Student: A tyrosine sits in a loop at this site on a Sphingomonas ATPase. How does our 71-residue minibinder meet it?

The target, possibly one domain of the protein: MRLSLLALPLFLATPAPAEIVRASDTNFATRHKLTIAAPPAKVWETLIQPARWWDGAHTYSGSAANLTLDARPGGCWCEKTASGGVEHMRVVYLAANDTLRLTGGLGPLQAMPVIAVLTVTLKPSGAGTELTASYAVAGPGLAGIAAPVDGVLGGQWTRLKAAAER

The starting binder: GGDDDEAAREELRRQLANAIAHYEREADEHRRRLRDGDIESEETRRAIEFDLASAEWLLKLLRYTYNEVSQ

The predicted pose of the binder on its target:
């Protein structure tokens, strides 16, 4: 019981440089930037397979194995559940090895009347990659929401880094 | 300074407390419907269970963050 609480918060808060770019009751934006010791093509291939890196504790089904991403315009970042499924996000733009842009309320945000955009960019950095992930959310009821979202996303990008570097 | 930092922390704590109270009320309503409600179908029951799970997930995140800000 205590081990799960201590492990989750510390890992989510520590690994990735994180920034709440703005926050209000109707709008927030977060940004995370990481250096990944893998070329952009490998980071890309890992990124578009969220089952390989997303933390299953942050899913409806309890398992990242139920996540898929169809990496094409209109493609779904979807989760299979026992009773059906969840569209967490939909691809609105991509340039392979460079940029992935999705729209949607990740996780519990899907039940909120919000518009949200996630943009992930990969930039060559020596033999590795500089990843920047920006998540912008607009709609009612957002006071206090940015901080927990920032923490969760930071942990997820750190997991992506670890997966891509294997 | 210190007064401005403390005021900012107090404001975030207040926002988190308000969000927690909101989603606690939403979750309690869902639990009440599952316990006491005349639910029309299994599909409707599953939809309420999903909405409860969403509220509970968000509450877990909000409560965790509230505790970190309060330390």
């Amino acid at each position: 019981m205590r081990l799960s609480l201590l492990a989750l918060p510390l890992f989510l808060a520590t690994p990735a440089p994180a920034e709440i770019v703005r926050a209000s009751d109707t709008n927030f934006a977060t940004r995370h930037k990481l250096t990944i010791a893998a070329p952009p093509a490998k980071v890309w291939e890992t990124l578009i397979q969220p089952a390989r890196w997303w933390d299953g504790a942050h899913t409806y089904s309890g398992s990242a194995a139920n996540l898929t991403l169809d990496a094409r315009p209109g493609g779904c970042w979807c989760e299979k559940t026992a009773s059906g499924g969840v569209e967490h996000m939909r691809v609105v733009y991509l340039a392979a090895n460079d940029t992935l842009r999705l729209t949607g309320g990740l996780g519990p945000l899907q039940a909120m009347p919000v518009i949200a955009v996630l943009t992930v960019t990969l930039k060559p950095s020596g033999a590795g990659t500089e990843l920047t992930a920006s998540y912008a959310v607009a709609g009612p009821g957002l006071a206090g929401i940015a901080a927990p979202v920032d923490g969760v996303l930071g942990g997820q990008w750190t997991r992506l880094k670890a997966a891509a570097e294997r | 300074g210190g007064d401005d930092d403390e005021a900012a922390r107090e404001e975030l704590r207040r926002q988190l407390a308000n969000a927690i109270a909101h989603y606690e009320r939403e979750a309690d309503e869902h639990r009440r419907r599952l316990r006491d409600g005349d639910i029309e179908s299994e599909e409707t029951r599953r939809a309420i269970e999903f909405d409860l799970a969403s509220a509970e997930w968000l509450l877990k995140l909000l409560r965790y963050t509230y505790n970190e800000v309060s330390q």

Tutor: That is target Y60, met by F50, S54 and W57 on the binder's second helix. Further along, binder L58, L61 and T65 touch target P108, V152 and P148 respectively. All structures and binding effects here are computed, not measured.

Student: The first trial is Q15N/L61M/Y64Q. What happens?

Tutor: Predicted binding is far weaker. Binder Q15, on the first helix, touches target A143 and binder L61 meets target V152, while binder Y64 has no steady partner. The variant cannot be placed reliably, and no single swap can be blamed. The start remains the baseline, our best design so far.

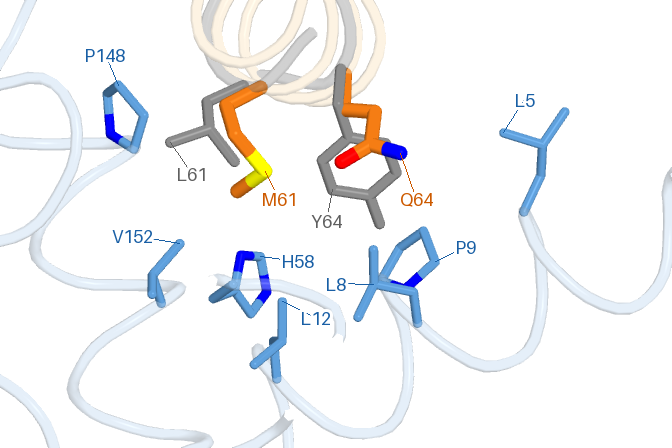
L61M/Y64Q laid onto the earlier pose near target H58, P148 and V152, with old side chains gray, new ones orange and target residues blue. Here and below, any dashes link polar atoms that lie close in one sampled model; the text goes by what most predictions agree on, which may be fewer bonds.

Student: What about F50H?

Tutor: Predicted binding is stronger, and the swap joins the baseline. Phenylalanine lies against target Y60, V86 and Q110. Histidine keeps the Y60 contact and hydrogen-bonds to Q110, so a polar ring probably suits this partly polar spot better.

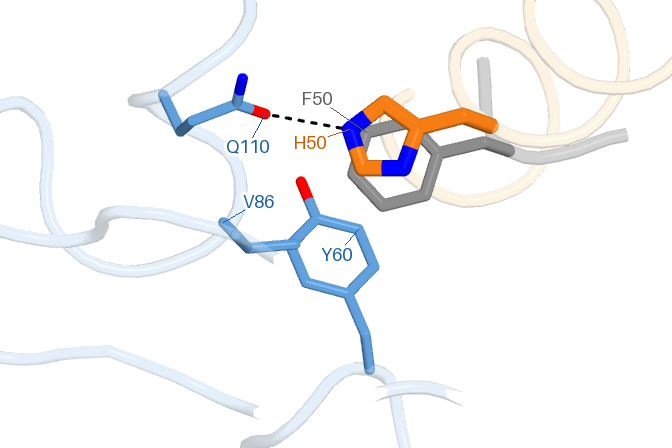
F50H with target Y60, V86 and Q110.

Student: And H22R, on the first helix?

Tutor: It strengthens predicted binding and is carried forward. Histidine has no steady target contact, whereas arginine hydrogen-bonds to the backbone of target G141. Its length probably brings a donor within reach of that loop.

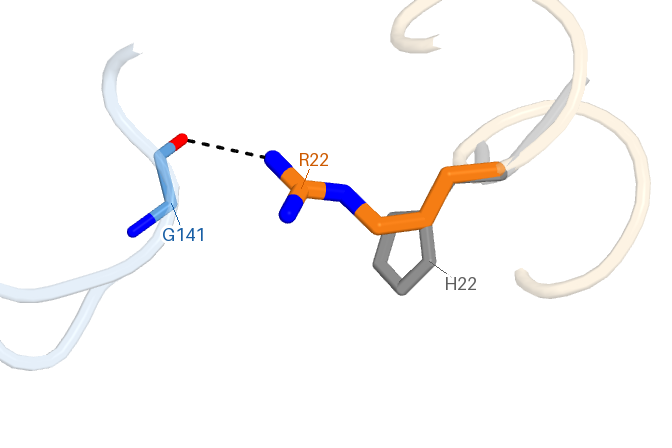
H22R with target G141.

Student: What does L58V do?

Tutor: It makes predicted binding much weaker, so leucine stays. Binder L58 rests on target P108, and with valine no dependable bound arrangement emerges. The shorter side chain may fail to reach the proline ring.

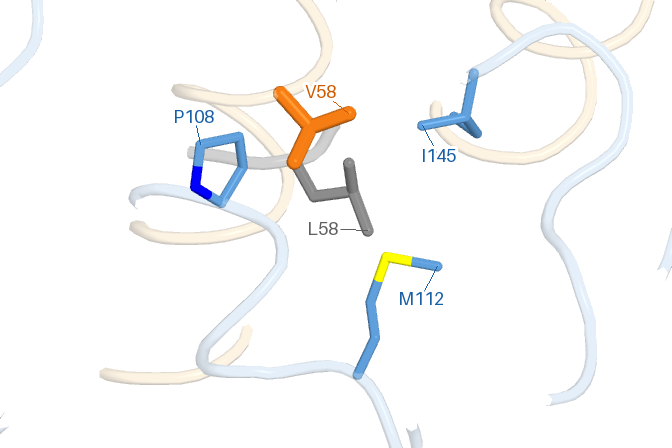
L58V with target P108, M112 and I145.

Student: How does Q15E/S54A/L61I fare?

Tutor: Predicted binding is about the same, and the baseline stands. Binder E15 only grazes target A143 and G144, binder A54 touches target Y60 without serine's hydrogen bond, and binder I61 reaches target P148 as well as V152. Elsewhere, binder L62 gains target I145 while binder L16 loses target G144. Gains and losses may cancel.

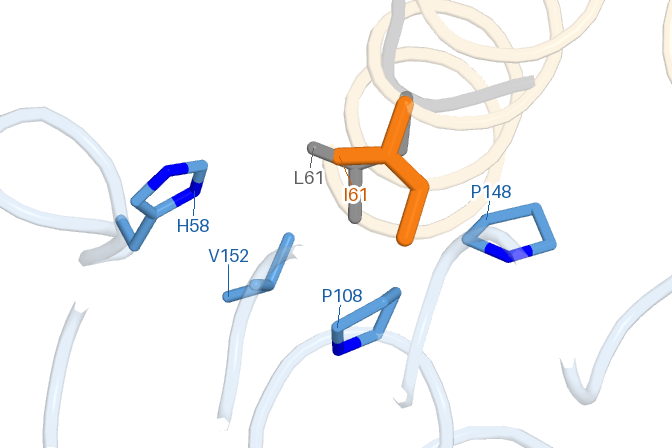
L61I with target H58, P108, P148 and V152, the old binder laid onto the new pose.

Student: What comes of A19E?

Tutor: Far weaker predicted binding, so alanine remains. On the first helix, it just brushes target A143 and I145, and the variant has no trustworthy placement. A larger, charged side chain plausibly fits poorly against these nonpolar residues.

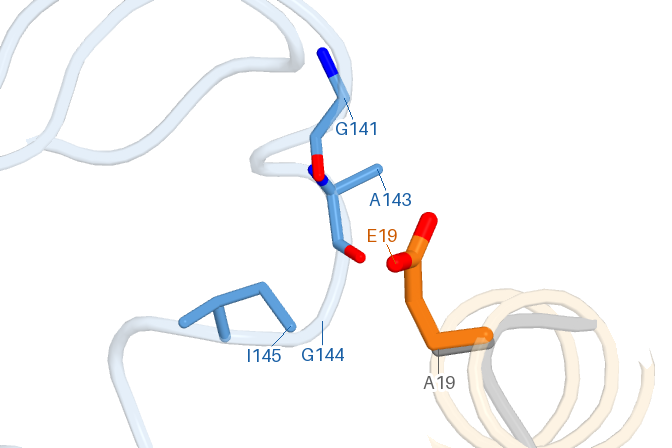
A19E laid onto the earlier pose, with target G141, A143, G144 and I145.

Student: And T65M, near the end of the second helix?

Tutor: Predicted binding is weaker, and threonine is kept. Both side chains touch target A147 and P148. Binder Y23 gains a hydrogen bond to the target's G141 backbone and binder L62 meets target I145, but binder Q15 and R46 lose target A143 and S83 respectively. These mixed changes do not clearly explain the result.

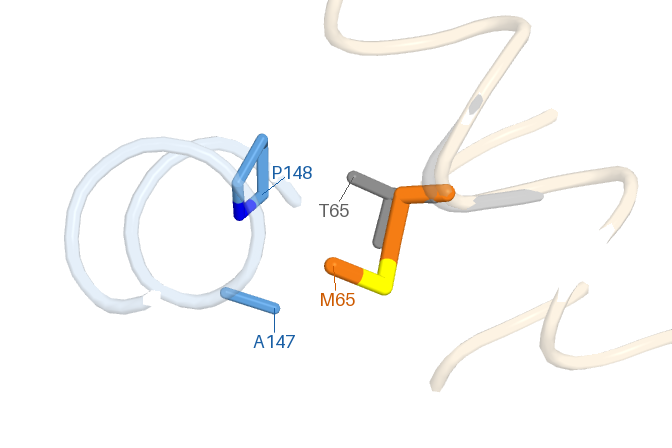
T65M with target A147 and P148.

Student: What does Q15E do alone?

Tutor: Predicted binding hardly changes, so the baseline holds. Glutamine's contact with target A143 becomes a light touch on A143 and G144, and binder R46 and A53 lose target S83 and Y60 respectively. Those contacts seem to matter little.

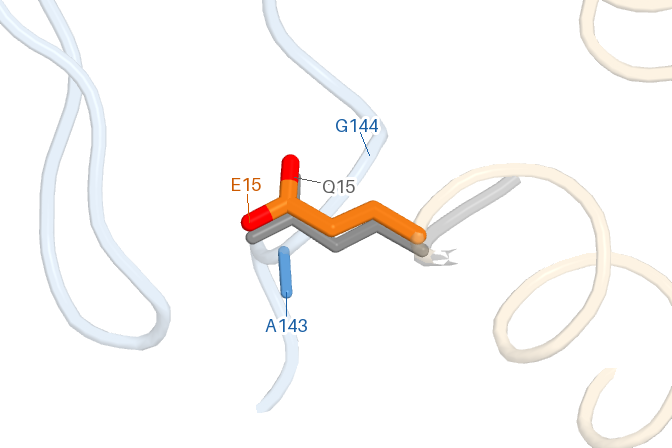
Q15E with target A143 and G144.

Student: How about W57M/L58R/L62P?

Tutor: Predicted binding is much weaker, with no reliable pose, and the swaps are dropped. In the baseline, binder W57 spreads across target H58, T59, Y60, H88, G107 and P108, and binder L58 shares P108. Binder L62 skims target G144, I145 and P148. Losing the broad ring, burying a charge or putting proline in a helix could each be responsible.

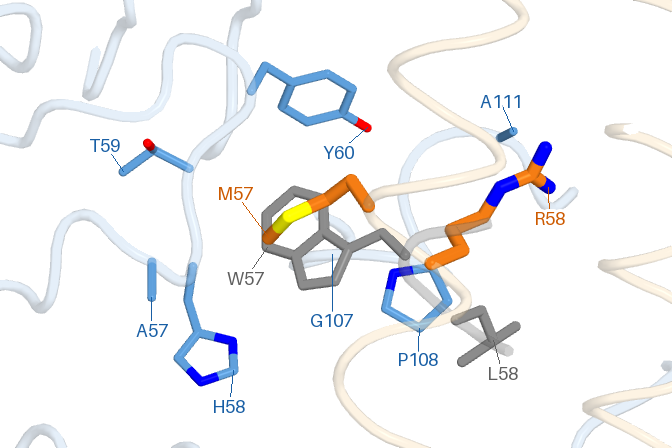
W57M/L58R with target H58, T59, Y60, G107 and P108.

Student: And L61I by itself?

Tutor: Predicted binding is essentially level, so it is not adopted. Isoleucine keeps leucine's contact with target V152 and adds P148. Either seems to suit this nonpolar helix face, and an extra contact need not be a gain.

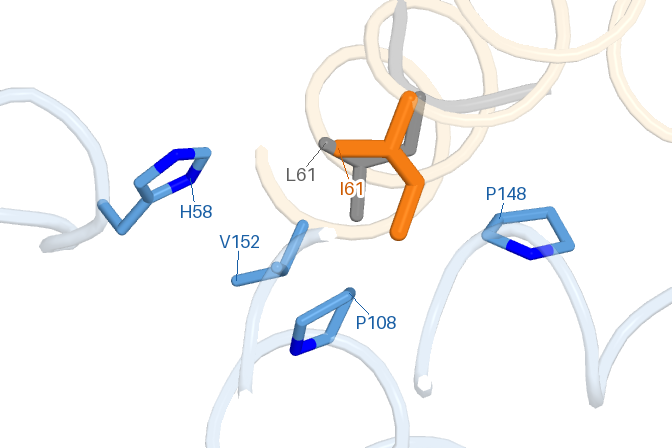
L61I with target H58, P108, P148 and V152.

Student: The next trial is R46E/S54A/L58I. What is the result?

Tutor: Far weaker predicted binding, leaving the baseline in place. Binder E46 still touches target S83, binder A54 stays against target Y60 without the hydrogen bond, and binder I58 meets target M112 besides P108. The contacts do not explain so large a drop. Charge reversal at 46 or altered branching at 58 might, but neither is isolated.

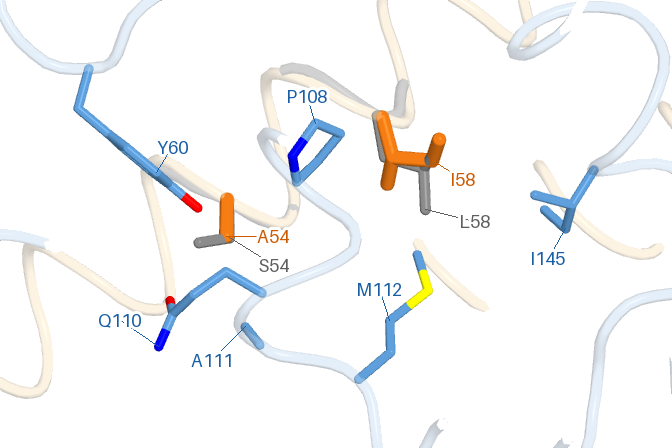
S54A/L58I with target Y60, P108, Q110 and M112.

Student: What about Q15D/H50R/L58K?

Tutor: Binding is predicted to be much weaker, and nothing is kept. The swaps replace the binder's partners for target A143, for Y60 and Q110, and for P108, and no convincing complex results. Lysine's charge beside the proline is a suspect, since binder position 58 rejects even valine, but the other swaps may contribute.

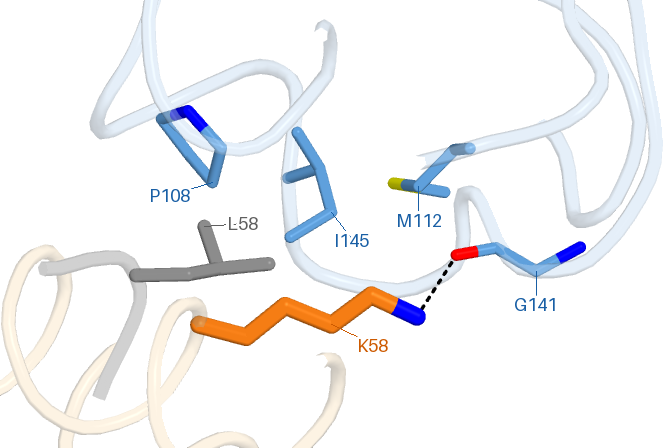
L58K with target P108, M112, G141 and I145.

Student: And S54A on its own?

Tutor: Predicted binding stays about the same, as does the baseline. Alanine still sits against target Y60, though serine's hydrogen bond to it disappears. That bond apparently adds little, perhaps because the hydroxyl bonds equally well to water.

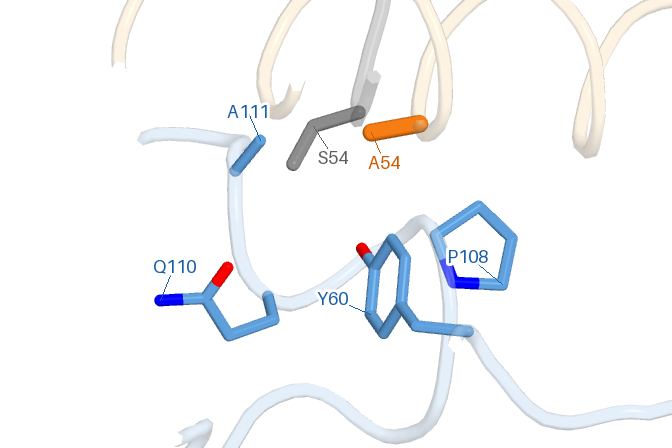
S54A with target Y60, P108, Q110 and A111.

Student: What does S54A/L61I/L62I give?

Tutor: Stronger predicted binding, and all three swaps enter the baseline. Binder A54 and I61 make the same contacts as they do singly, while binder I62 settles onto target I145 and P148, which leucine only skims. Binder Y23 gains a hydrogen bond to the target's G141 backbone, and binder Q15 and L16 lose target A143 and G144. Since the first two swaps are neutral alone, a closer fit at 62 is a reasonable inference, though it may depend on them.

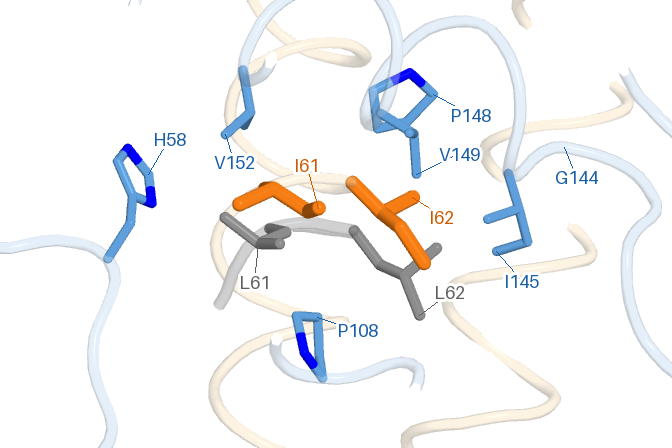
L61I/L62I with target I145, P148, V149 and V152.

Student: How does W57M/I61W/E68L compare?

Tutor: Predicted binding is far weaker, so the baseline stays. Binder M57 retains target T59, Y60 and P108 but loses H58 and G107. Binder W61 leaves target P148 and spans target W54, H58, L106, G107, P108, V149 and V152. Binder L68 brushes target G151, where glutamate has no steady contact. The pose shifts, suggesting that bulk at 61 does not substitute for the ring at 57, although the effects cannot be separated.

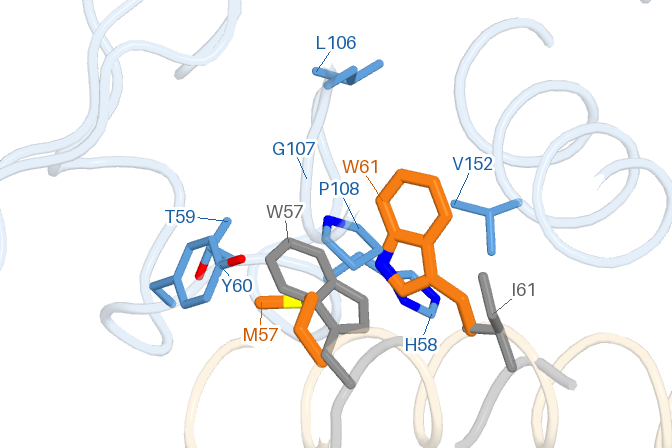
W57M/I61W with target H58, Y60, L106, P108 and V152.

Student: And Y23M/I61S/I62L?

Tutor: Predicted binding is much weaker, with no credible placement, and the swaps are discarded. Binder Y23 bonds to the target's G141 backbone and touches I145, while binder I61 and I62 together cover target I145, P148 and V152. Methionine lacks the hydroxyl, serine offers little nonpolar surface, and leucine changes the branching. Any of these may matter.

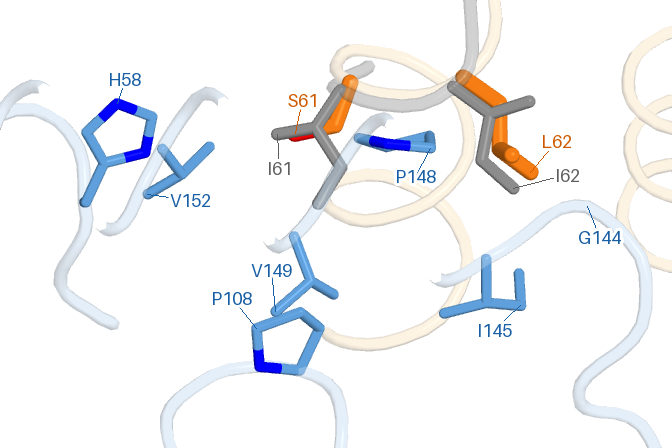
I61S/I62L laid onto the earlier pose, with target I145, P148, V149 and V152.

Student: Which design is best overall?

Tutor: The one carrying H22R/F50H/S54A/L61I/L62I. Its predicted binding is far stronger than the start's, and its interface is modelled with confidence.

Its sequence: GGDDDEAAREELRRQLANAIARYEREADEHRRRLRDGDIESEETRRAIEHDLAAAEWLLKIIRYTYNEVSQ

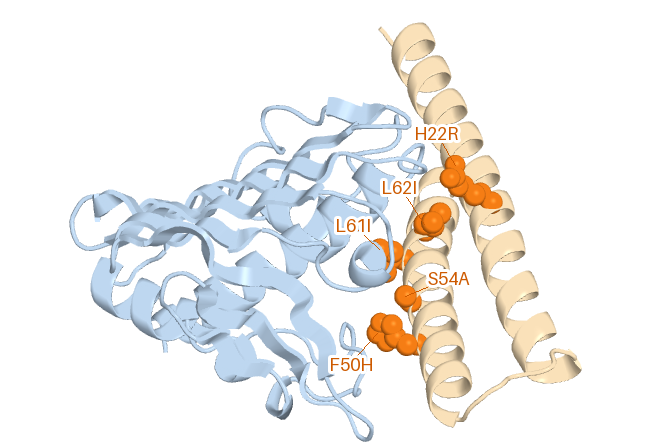
The final complex, with the target pale blue, the binder pale orange and side chains that differ from the start as orange spheres.

Student: So what does this target want from a binder?

Tutor: The predictions favor a nonpolar core on the second helix. Binder W57 lays a broad ring across target H58 to Y60, G107 and P108, and binder L58 fits target P108 and I145. Binder I61 and I62 supply branched hydrophobic side chains for target I145, P148 and V152, with threonine preferred over methionine at binder 65. Small serine or alanine serves at binder 54.

Around that core, they favor polar partners. Binder H50 hydrogen-bonds to target Q110, binder Y23 to the target's G141 backbone, and binder R22 forms a salt bridge with target D25 in the final model.

They disfavor valine at binder 58 and glutamate at binder 19. Combined swaps also warn, less firmly, against replacing W57, putting charge at 58, serine or tryptophan at 61, or proline at 62.